# Side-chain substitutions in a nanobody against an HNH nuclease domain

The target was a bacterial HNH nuclease domain-containing protein, possibly represented here by just one domain.

Target sequence: MNYKQKYLKHFGYGEQDFVPCEICGKTANGGVHHIKSKGRGGSDNIENLAGLCIGCHNDCHNEILSERDMLYIHKRFMVATTGPMGKKL

Starting nanobody: EVQLLESGGGLVQPGGSLRLSCAASGRRFSIYPIGWFRQAPGKGREFVATISYSGGSTYYGDSVKGRFTISRDNSKNTAYLQMNSLRAEDTAVYYCAAALGGFILLSSDSWYDYWGQGTQVTVSS

In silico complex, binder last:
């Protein structure tokens, strides 16, 4: 199972193309991305994977949203969607 | 960190309009989603609107949808709430808030980290 399929399975998304962007809520048409890049030692673990729209993904690449910002955002997303108070999007 | 200050509240007749501003100081306003909440006397805090950090996504509470518009200008470190067709039940203290979090979480006040002191809006004939 590749990391994109792992992401969809973990959050309960179907294999449809429609997945919400974790940052802005629009369609994650940029796909599933590593928060810390594989070249910098990033893993395929769910803690390092975020579904993003193209715009928010570009803001991460342009360092408008830092790696630290993304880890914080994703951590809150995981708590809200899979924790005791979590709800499916 | 970010500090927020609301302005633009006041007394207005039913059917009137007001524009609230949420001026931010501190660093990196442009990465914070901004929310507006309101609290009427004797009631809990009610979600009004939220806007993504870039301004590309907005979401509104059912009671204000179609009448209120949230916007932001990141070059001025300011968010806005345009309130049209005001009603007596819109009377409340309005708060702006900021959080670094997922947009869809932001209809709940528990996800916001930074809050303004509030501005009073009174809709009365």
């Amino acid at each position: 199972m590749n990391y994109k399929q792992k992401y969809l399975k973990h959050f309960g998304y179907g294999e449809q193309d429609f997945v919400p962007c974790e940052i802005c809520g629009k369609t994650a048409n940029g796909g599933v991305h590593h928060i810390k890049s594989k070249g910098r030692g990033g893993s395929d673990n769910i803690e390092n994977l975020a579904g993003l729209c193209i715009g928010c993904h570009n803001d991460c690449h342009n360092e408008i949203l830092s790696e630290r910002d993304m880890l914080y955002i994703h951590k809150r997303f995981m708590v809200a969607t899979t924790g005791p108070m979590g709800k499916k999007l | 960190e970010v500090q927020l200050l609301e302005s633009g509240g006041g007394l207005v007749q039913p059917g009137g309009s007001l524009r609230l501003s949420c001026a931010a100081s501190g660093r990196r306003f442009s990465i914070y989603p901004i929310g507006w909440f309101r609290q009427a006397p004797g009631k809990g805090r009610e979600f009004v609107a939220t806007i993504s950090y870039s301004g590309g996504s907005t979401y509104y509470g059912d009671s204000v949808k179609g009448r209120f518009t949230i916007s932001r200008d990141n070059s001025k470190n300011t968010a806005y709430l345009q309130m049209n067709s005001l009603r007596a039940e819109d009377t409340a203290v309005y708060y702006c808030a900021a959080a670094l979090g997922g947009f869809i979480l932001l209809s709940s006040d528990s996800w916001y980290d930074y809050w303004g002191q509030g501005t009073q809006v009174t809709v009365s004939s």

The site combined a target loop, from Pro20 to Lys26, with a helical face bearing Asp69, Tyr72, Ile73, Arg76, Phe77 and Ala80. The nanobody's CDR3 spanned both, while CDR2 met the loop and the target's Cys56, Asp59 and Leu65. CDR1 reached the target's Leu65 and Asp69. All structures and binding outcomes described here were computed rather than measured.

## Leucine 105 to glycine

Changing leucine 105 to glycine in CDR3 reduced predicted binding relative to the starting design. The leucine had rested against the target's Arg76 and Ala80, whereas glycine only grazed its Leu89. Contacts gained by the binder's Tyr59 and Phe103 apparently did not make up for the lost packing.

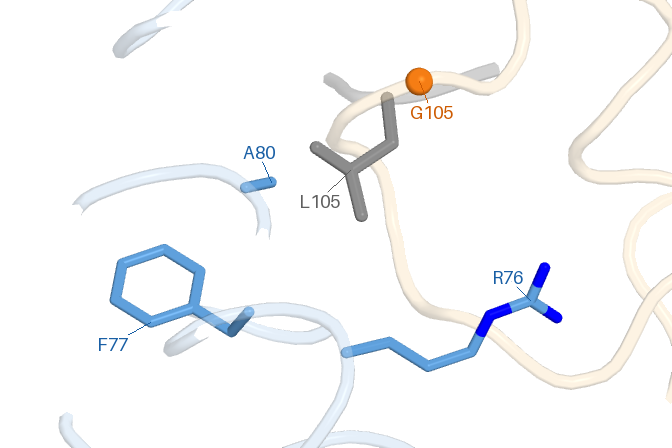
Leucine 105 to glycine, with the old side chain in gray, the new residue in orange and target Arg76, Phe77 and Ala80 in blue. Throughout, dashed lines are the polar contacts of just the one model drawn; the text goes by what most predictions agree on, which may be fewer bonds.

## Glycine 101 to serine

The CDR3 substitution of glycine 101 to serine was predicted to strengthen binding greatly and was carried forward. Glycine had only brushed the target's Ile23 and Ile73. Serine hydrogen-bonded to target Arg76, and the binder's Trp111 gained packing against target Val79. A small polar partner for the arginine probably helped seat CDR3 on the helix.

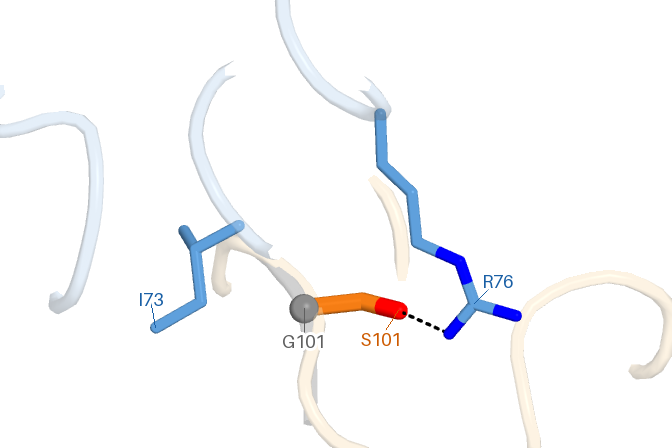
Glycine 101 to serine, beside target Ile73 and Arg76.

## Serine 52 to phenylalanine

Against this new best design, serine 52 to phenylalanine in CDR2 sharply reduced predicted binding. The serine had made no consistent target contact, yet the variant could not be placed reliably. There may have been no room for a ring.

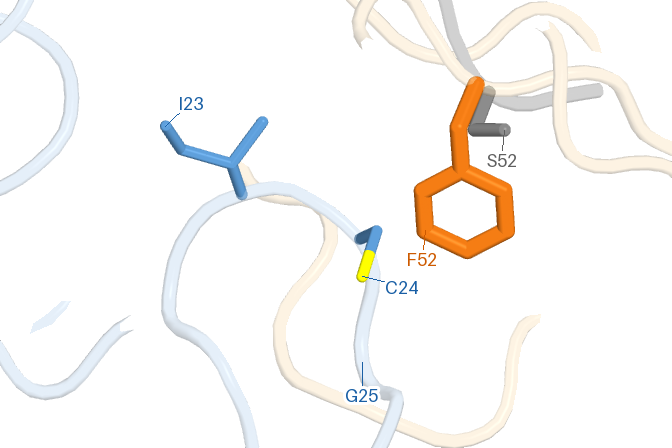
Serine 52 to phenylalanine, with target Ile23, Cys24 and Gly25.

## Phenylalanine 103 to tryptophan

Predicted binding was essentially unchanged by phenylalanine 103 to tryptophan in CDR3, so phenylalanine stayed. Both residues made a backbone hydrogen bond with target Ile23 and lay against Cys24. Tryptophan added backbone bonding to the target's Glu22 and packing against its Gly25 and Leu89, but the broader contact brought no clear advantage.

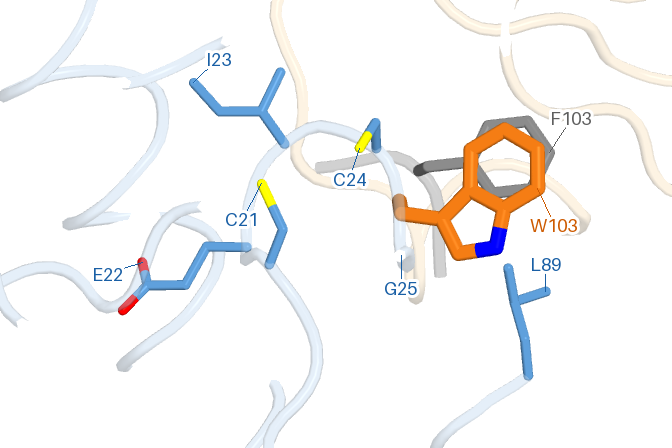
Phenylalanine 103 to tryptophan, with target Cys21 through Gly25 and Leu89.

## Phenylalanine 103 to tyrosine

Changing phenylalanine 103 to tyrosine was predicted to weaken binding greatly. Tyrosine kept the old contacts and also reached the target's Pro20, Glu22 and Gly25, while the binder's Trp111 lost its packing against target Ala80. The hydroxyl may have shifted CDR3, but the contacts did not readily explain so large a loss.

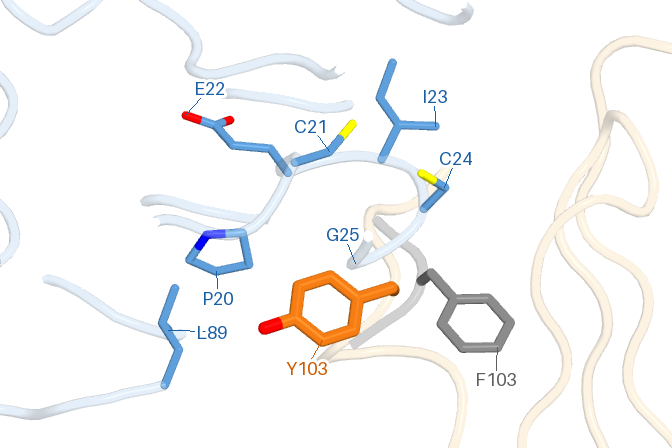
Phenylalanine 103 to tyrosine, with target Pro20 through Gly25 and Leu89.

## Aspartate 113 to serine

Predicted binding fell steeply with aspartate 113 to serine, near the end of CDR3. The carboxylate had formed a salt bridge with target Arg76 and a hydrogen bond to target Tyr72. With serine, which is shorter and uncharged, no dependable model of the complex emerged.

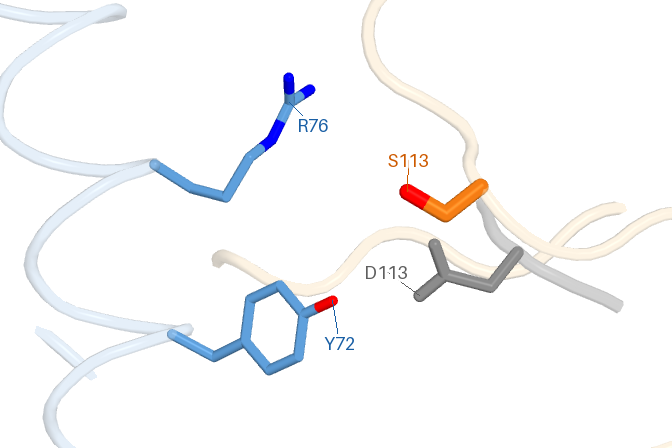
Aspartate 113 to serine, beside target Tyr72 and Arg76.

## Glycine 102 to tryptophan

Changing glycine 102 to tryptophan in CDR3 greatly reduced predicted binding. Glycine had lightly touched the target's Glu22, Ile23 and Ile73, between loop and helix. The variant's placement was uncertain, plausibly because an indole could not fit that gap.

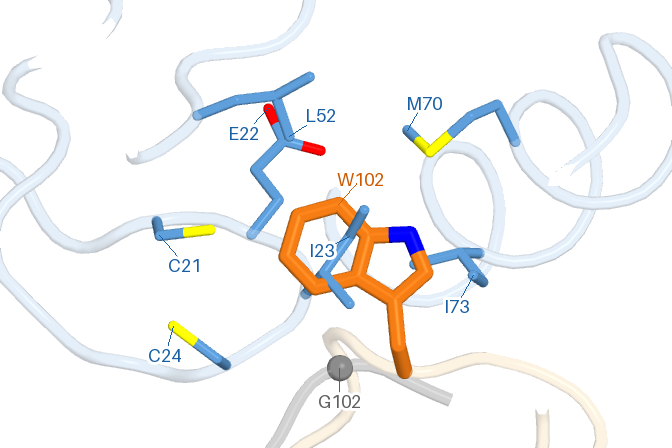
Glycine 102 to tryptophan, laid onto the earlier design's pose, with target Cys21 through Cys24, Leu52, Met70 and Ile73.

## Serine 57 to asparagine

Changing serine 57 to asparagine in CDR2 improved predicted binding, and it joined Ser101 in the best design so far. Asparagine preserved the hydrogen bond to the backbone of target Cys24 and added packing against target Lys26. The binder's Ser52 also settled against that cysteine. The longer amide side chain seemed to cover more of the loop while still satisfying its backbone.

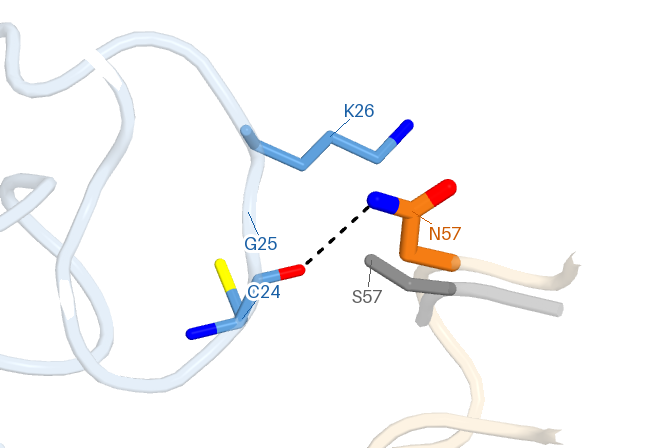
Serine 57 to asparagine, with target Cys24, Gly25 and Lys26.

## Leucine 100 to glycine

The CDR3 substitution of leucine 100 to glycine was predicted to weaken binding severely. Leucine had lain across the target's Asp69, Tyr72 and Ile73, with its backbone hydrogen-bonded to target Arg76. The variant had no well-defined binding mode, probably reflecting both lost hydrophobic packing and a looser loop.

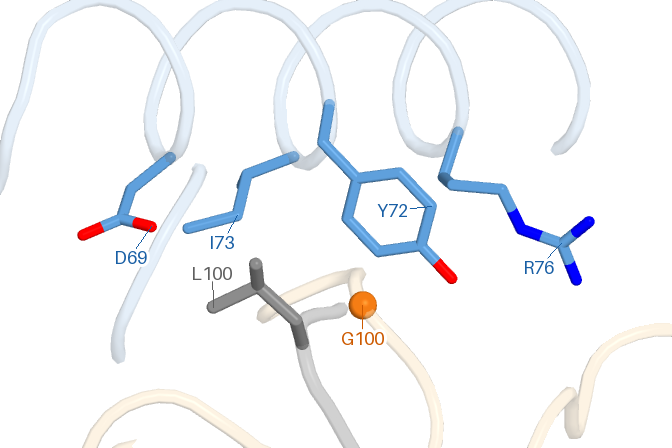
Leucine 100 to glycine, with target Asp69, Tyr72, Ile73 and Arg76.

## Glycine 102 to tyrosine

With glycine 102 to tyrosine, predicted binding was much reduced. Where glycine had skimmed the target's loop and helix, tyrosine left the complex without a trustworthy arrangement. As with tryptophan, crowding was a likely cause.

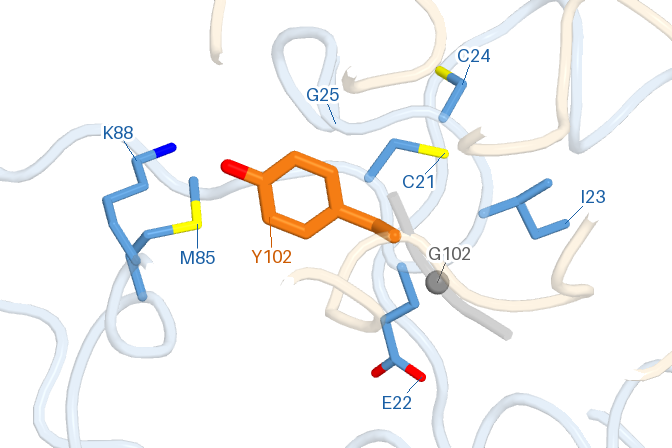
Glycine 102 to tyrosine, with target Cys21 through Gly25, Met85 and Lys88.

## Aspartate 113 to glycine

Changing aspartate 113 to glycine brought a large drop in predicted binding. It removed the side chain that had engaged target Tyr72 and Arg76, and the nanobody could no longer be positioned with confidence. Together with the serine variant, this suggested that the carboxylate itself mattered.

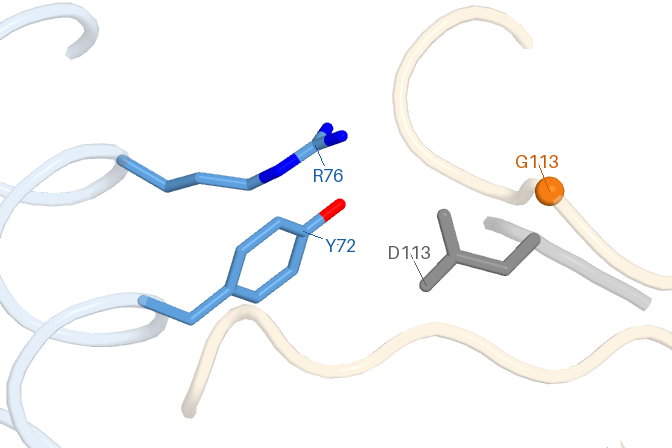
Aspartate 113 to glycine, beside target Tyr72 and Arg76.

## Phenylalanine 103 to leucine

Phenylalanine 103 to leucine was predicted to weaken binding markedly. In the best design so far, the ring covered the target's Cys24, Gly25 and Leu89. Leucine kept only the Cys24 contact and lost the backbone bond to target Ile23. The binder's Gly56 and Asn57 also lost their hydrogen bonds to the target loop, so the ring may have helped hold CDR2 in register.

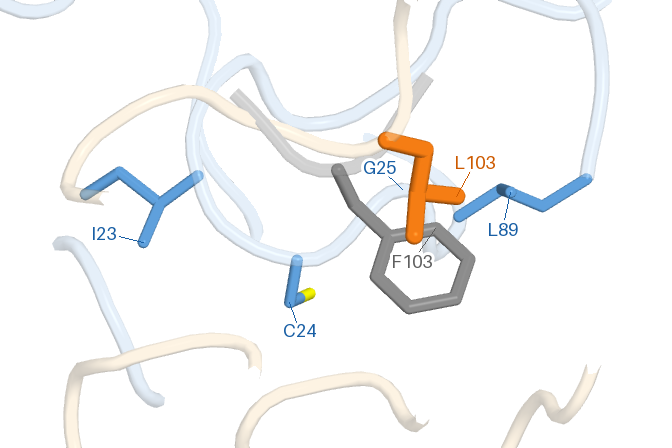
Phenylalanine 103 to leucine, with target Ile23, Cys24, Gly25 and Leu89.

## Leucine 105 to serine

Predicted binding was greatly reduced by leucine 105 to serine. Packing against the target's Arg76 and Ala80 gave way to an uncertain complex. A small hydroxyl side chain was presumably a poor match for the alanine and the arginine's aliphatic stem.

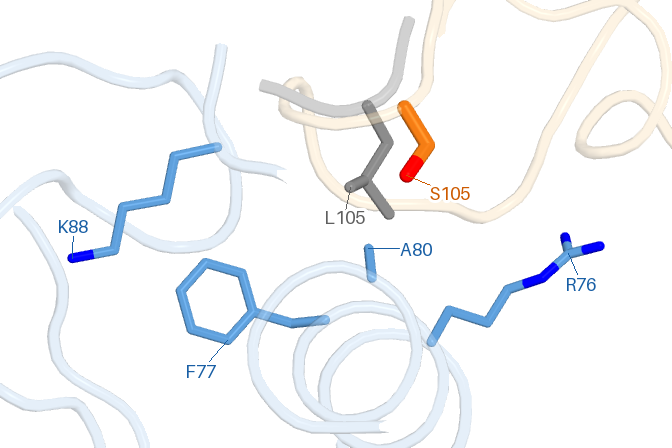
Leucine 105 to serine, with target Arg76, Phe77, Ala80 and Lys88.

## Phenylalanine 103 to glycine

Changing phenylalanine 103 to glycine sharply lowered predicted binding. Without the ring that had covered target Cys24, Gly25 and Leu89, no convincing complex was obtained. Glycine could in principle still make the backbone hydrogen bond, which suggested that this bond needed side-chain support.

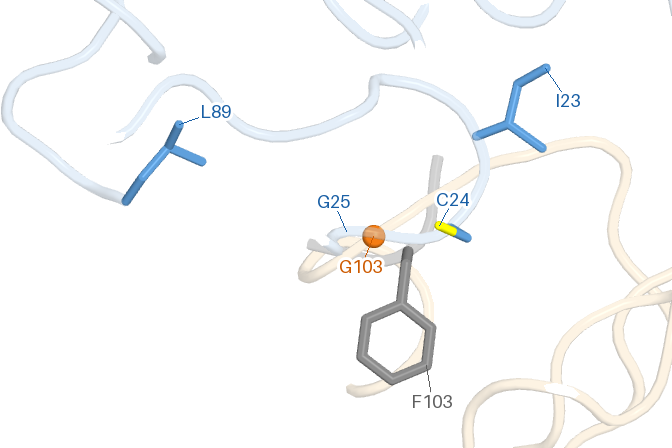
Phenylalanine 103 to glycine, with target Ile23, Cys24, Gly25 and Leu89.

## Leucine 105 to tyrosine

The substitution of leucine 105 to tyrosine was predicted to weaken binding greatly. Leucine had fitted against target Arg76 and Ala80, but the tyrosine variant found no reliable orientation. Since smaller residues had also fared worse, this patch appeared to prefer a medium-sized aliphatic group.

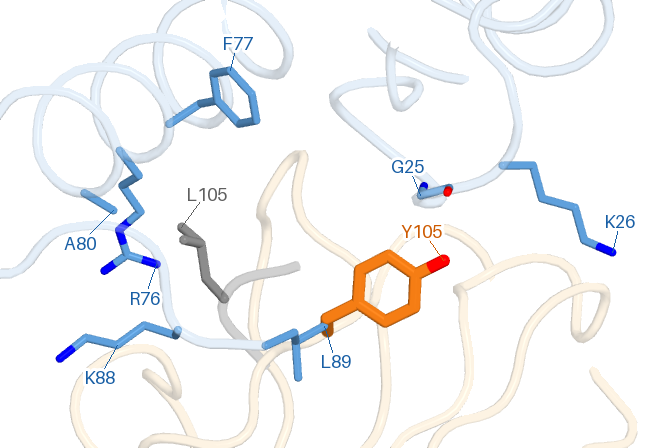
Leucine 105 to tyrosine, laid onto the earlier design's pose, with target residues including Arg76, Phe77, Ala80 and Leu89.

## Asparagine 57 to leucine

Predicted binding dropped far below the best design so far with asparagine 57 to leucine. Leucine lay against target Cys24 and Lys26 but could not reproduce the amide's hydrogen bond, and the binder's Gly56 lost its backbone bond to that lysine. Serine and asparagine had both bonded to the loop, so polarity probably counted for more than packing here.

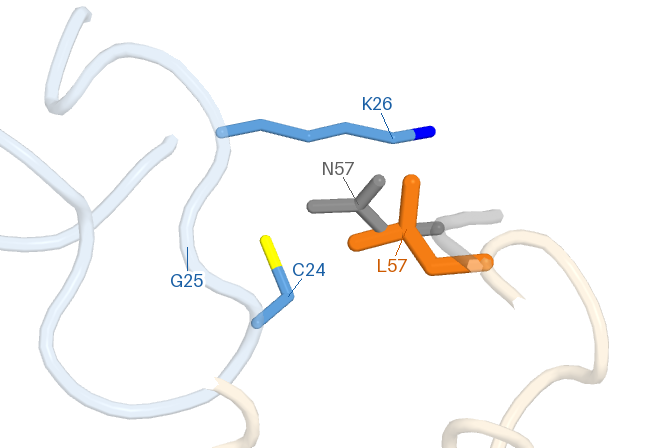
Asparagine 57 to leucine, with target Cys24, Gly25 and Lys26.

## Serine 101 to valine

Changing serine 101 to valine strongly reduced predicted binding. Valine still touched target Arg76 but lacked the hydrogen bond, and the binder's Leu105 lost its packing on that arginine. This supported a role for the serine hydroxyl, although valine's branching may also have hurt.

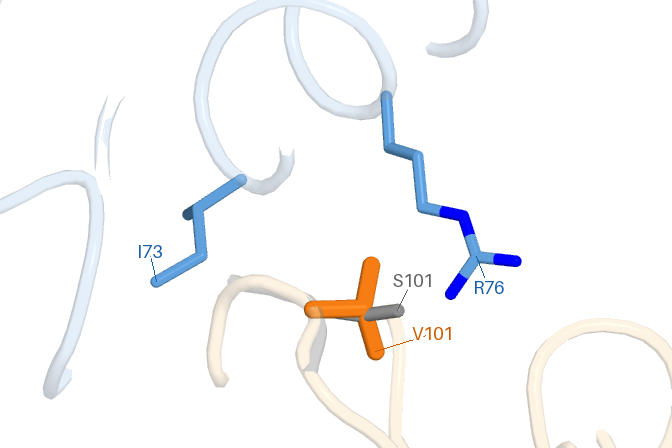
Serine 101 to valine, beside target Ile73 and Arg76.

## Isoleucine 104 to threonine

In CDR3, isoleucine 104 to threonine was predicted to weaken binding severely. Isoleucine had nestled against the target's Phe77 and Leu89, whereas threonine held no persistent contact. Although similarly branched, it was probably too short and polar for this hydrophobic patch.

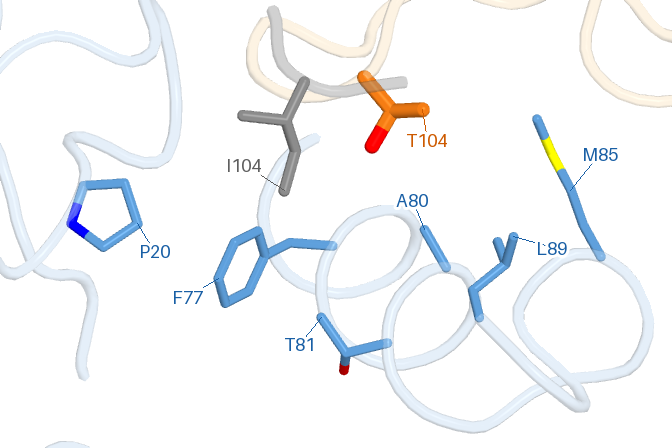
Isoleucine 104 to threonine, with target Pro20, Phe77, Ala80, Thr81, Met85 and Leu89.

## Glycine 102 to asparagine

Predicted binding was greatly reduced by glycine 102 to asparagine. In place of glycine's glancing contacts, asparagine hydrogen-bonded to the backbone of target Ile23 and packed against it and Cys24. However, the binder's Ser101 and Leu105 both lost their hold on target Arg76. Making room for a side chain may have pushed CDR3 away from the helix.

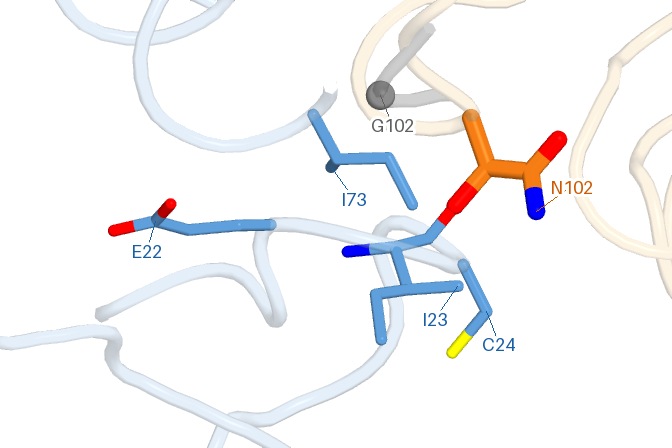
Glycine 102 to asparagine, with target Glu22, Ile23, Cys24 and Ile73.

## The final design

The best design overall combined glycine 101 to serine with serine 57 to asparagine. Its predicted binding was greatly improved over the start, and its interface was modelled with confidence.

Final sequence: EVQLLESGGGLVQPGGSLRLSCAASGRRFSIYPIGWFRQAPGKGREFVATISYSGGNTYYGDSVKGRFTISRDNSKNTAYLQMNSLRAEDTAVYYCAAALSGFILLSSDSWYDYWGQGTQVTVSS

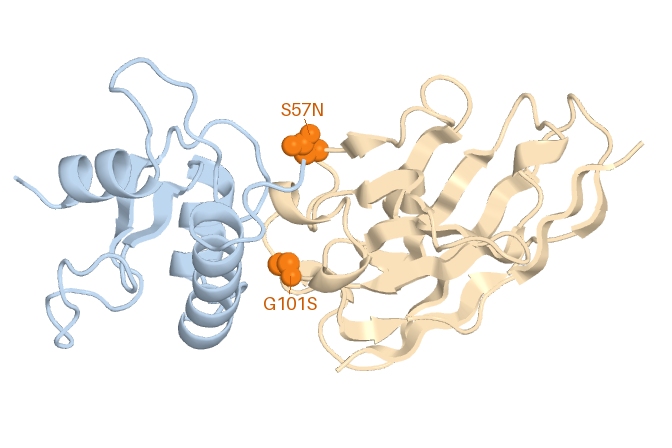
The final complex, with the target in pale blue, the binder in pale orange and the binder's Asn57 and Ser101 side chains as orange spheres.

## What this target wants from a binder

The predictions favored surrounding the target's Arg76 with a carboxylate at binder position 113, a small hydroxyl at 101 and leucine at 105. They also favored hydrophobic bulk along the helix from the binder's Leu100 and Ile104. At the target loop, they preferred phenylalanine or tryptophan at binder position 103 and a hydrogen-bonding side chain at 57, where asparagine was the best tried. The binder's Arg28, Ile31, Tyr53, Gly56 and Trp111 also lined the interface but were never varied.

The predictions disfavored every side chain tried in place of the binder's Gly102, as well as a bulky ring at 52, tyrosine at 103 or 105, nonpolar replacements at 57 or 101, and trimming of the hydrophobic anchors. Extra contacts alone did not ensure better predicted binding, particularly when existing ones on the target helix were lost.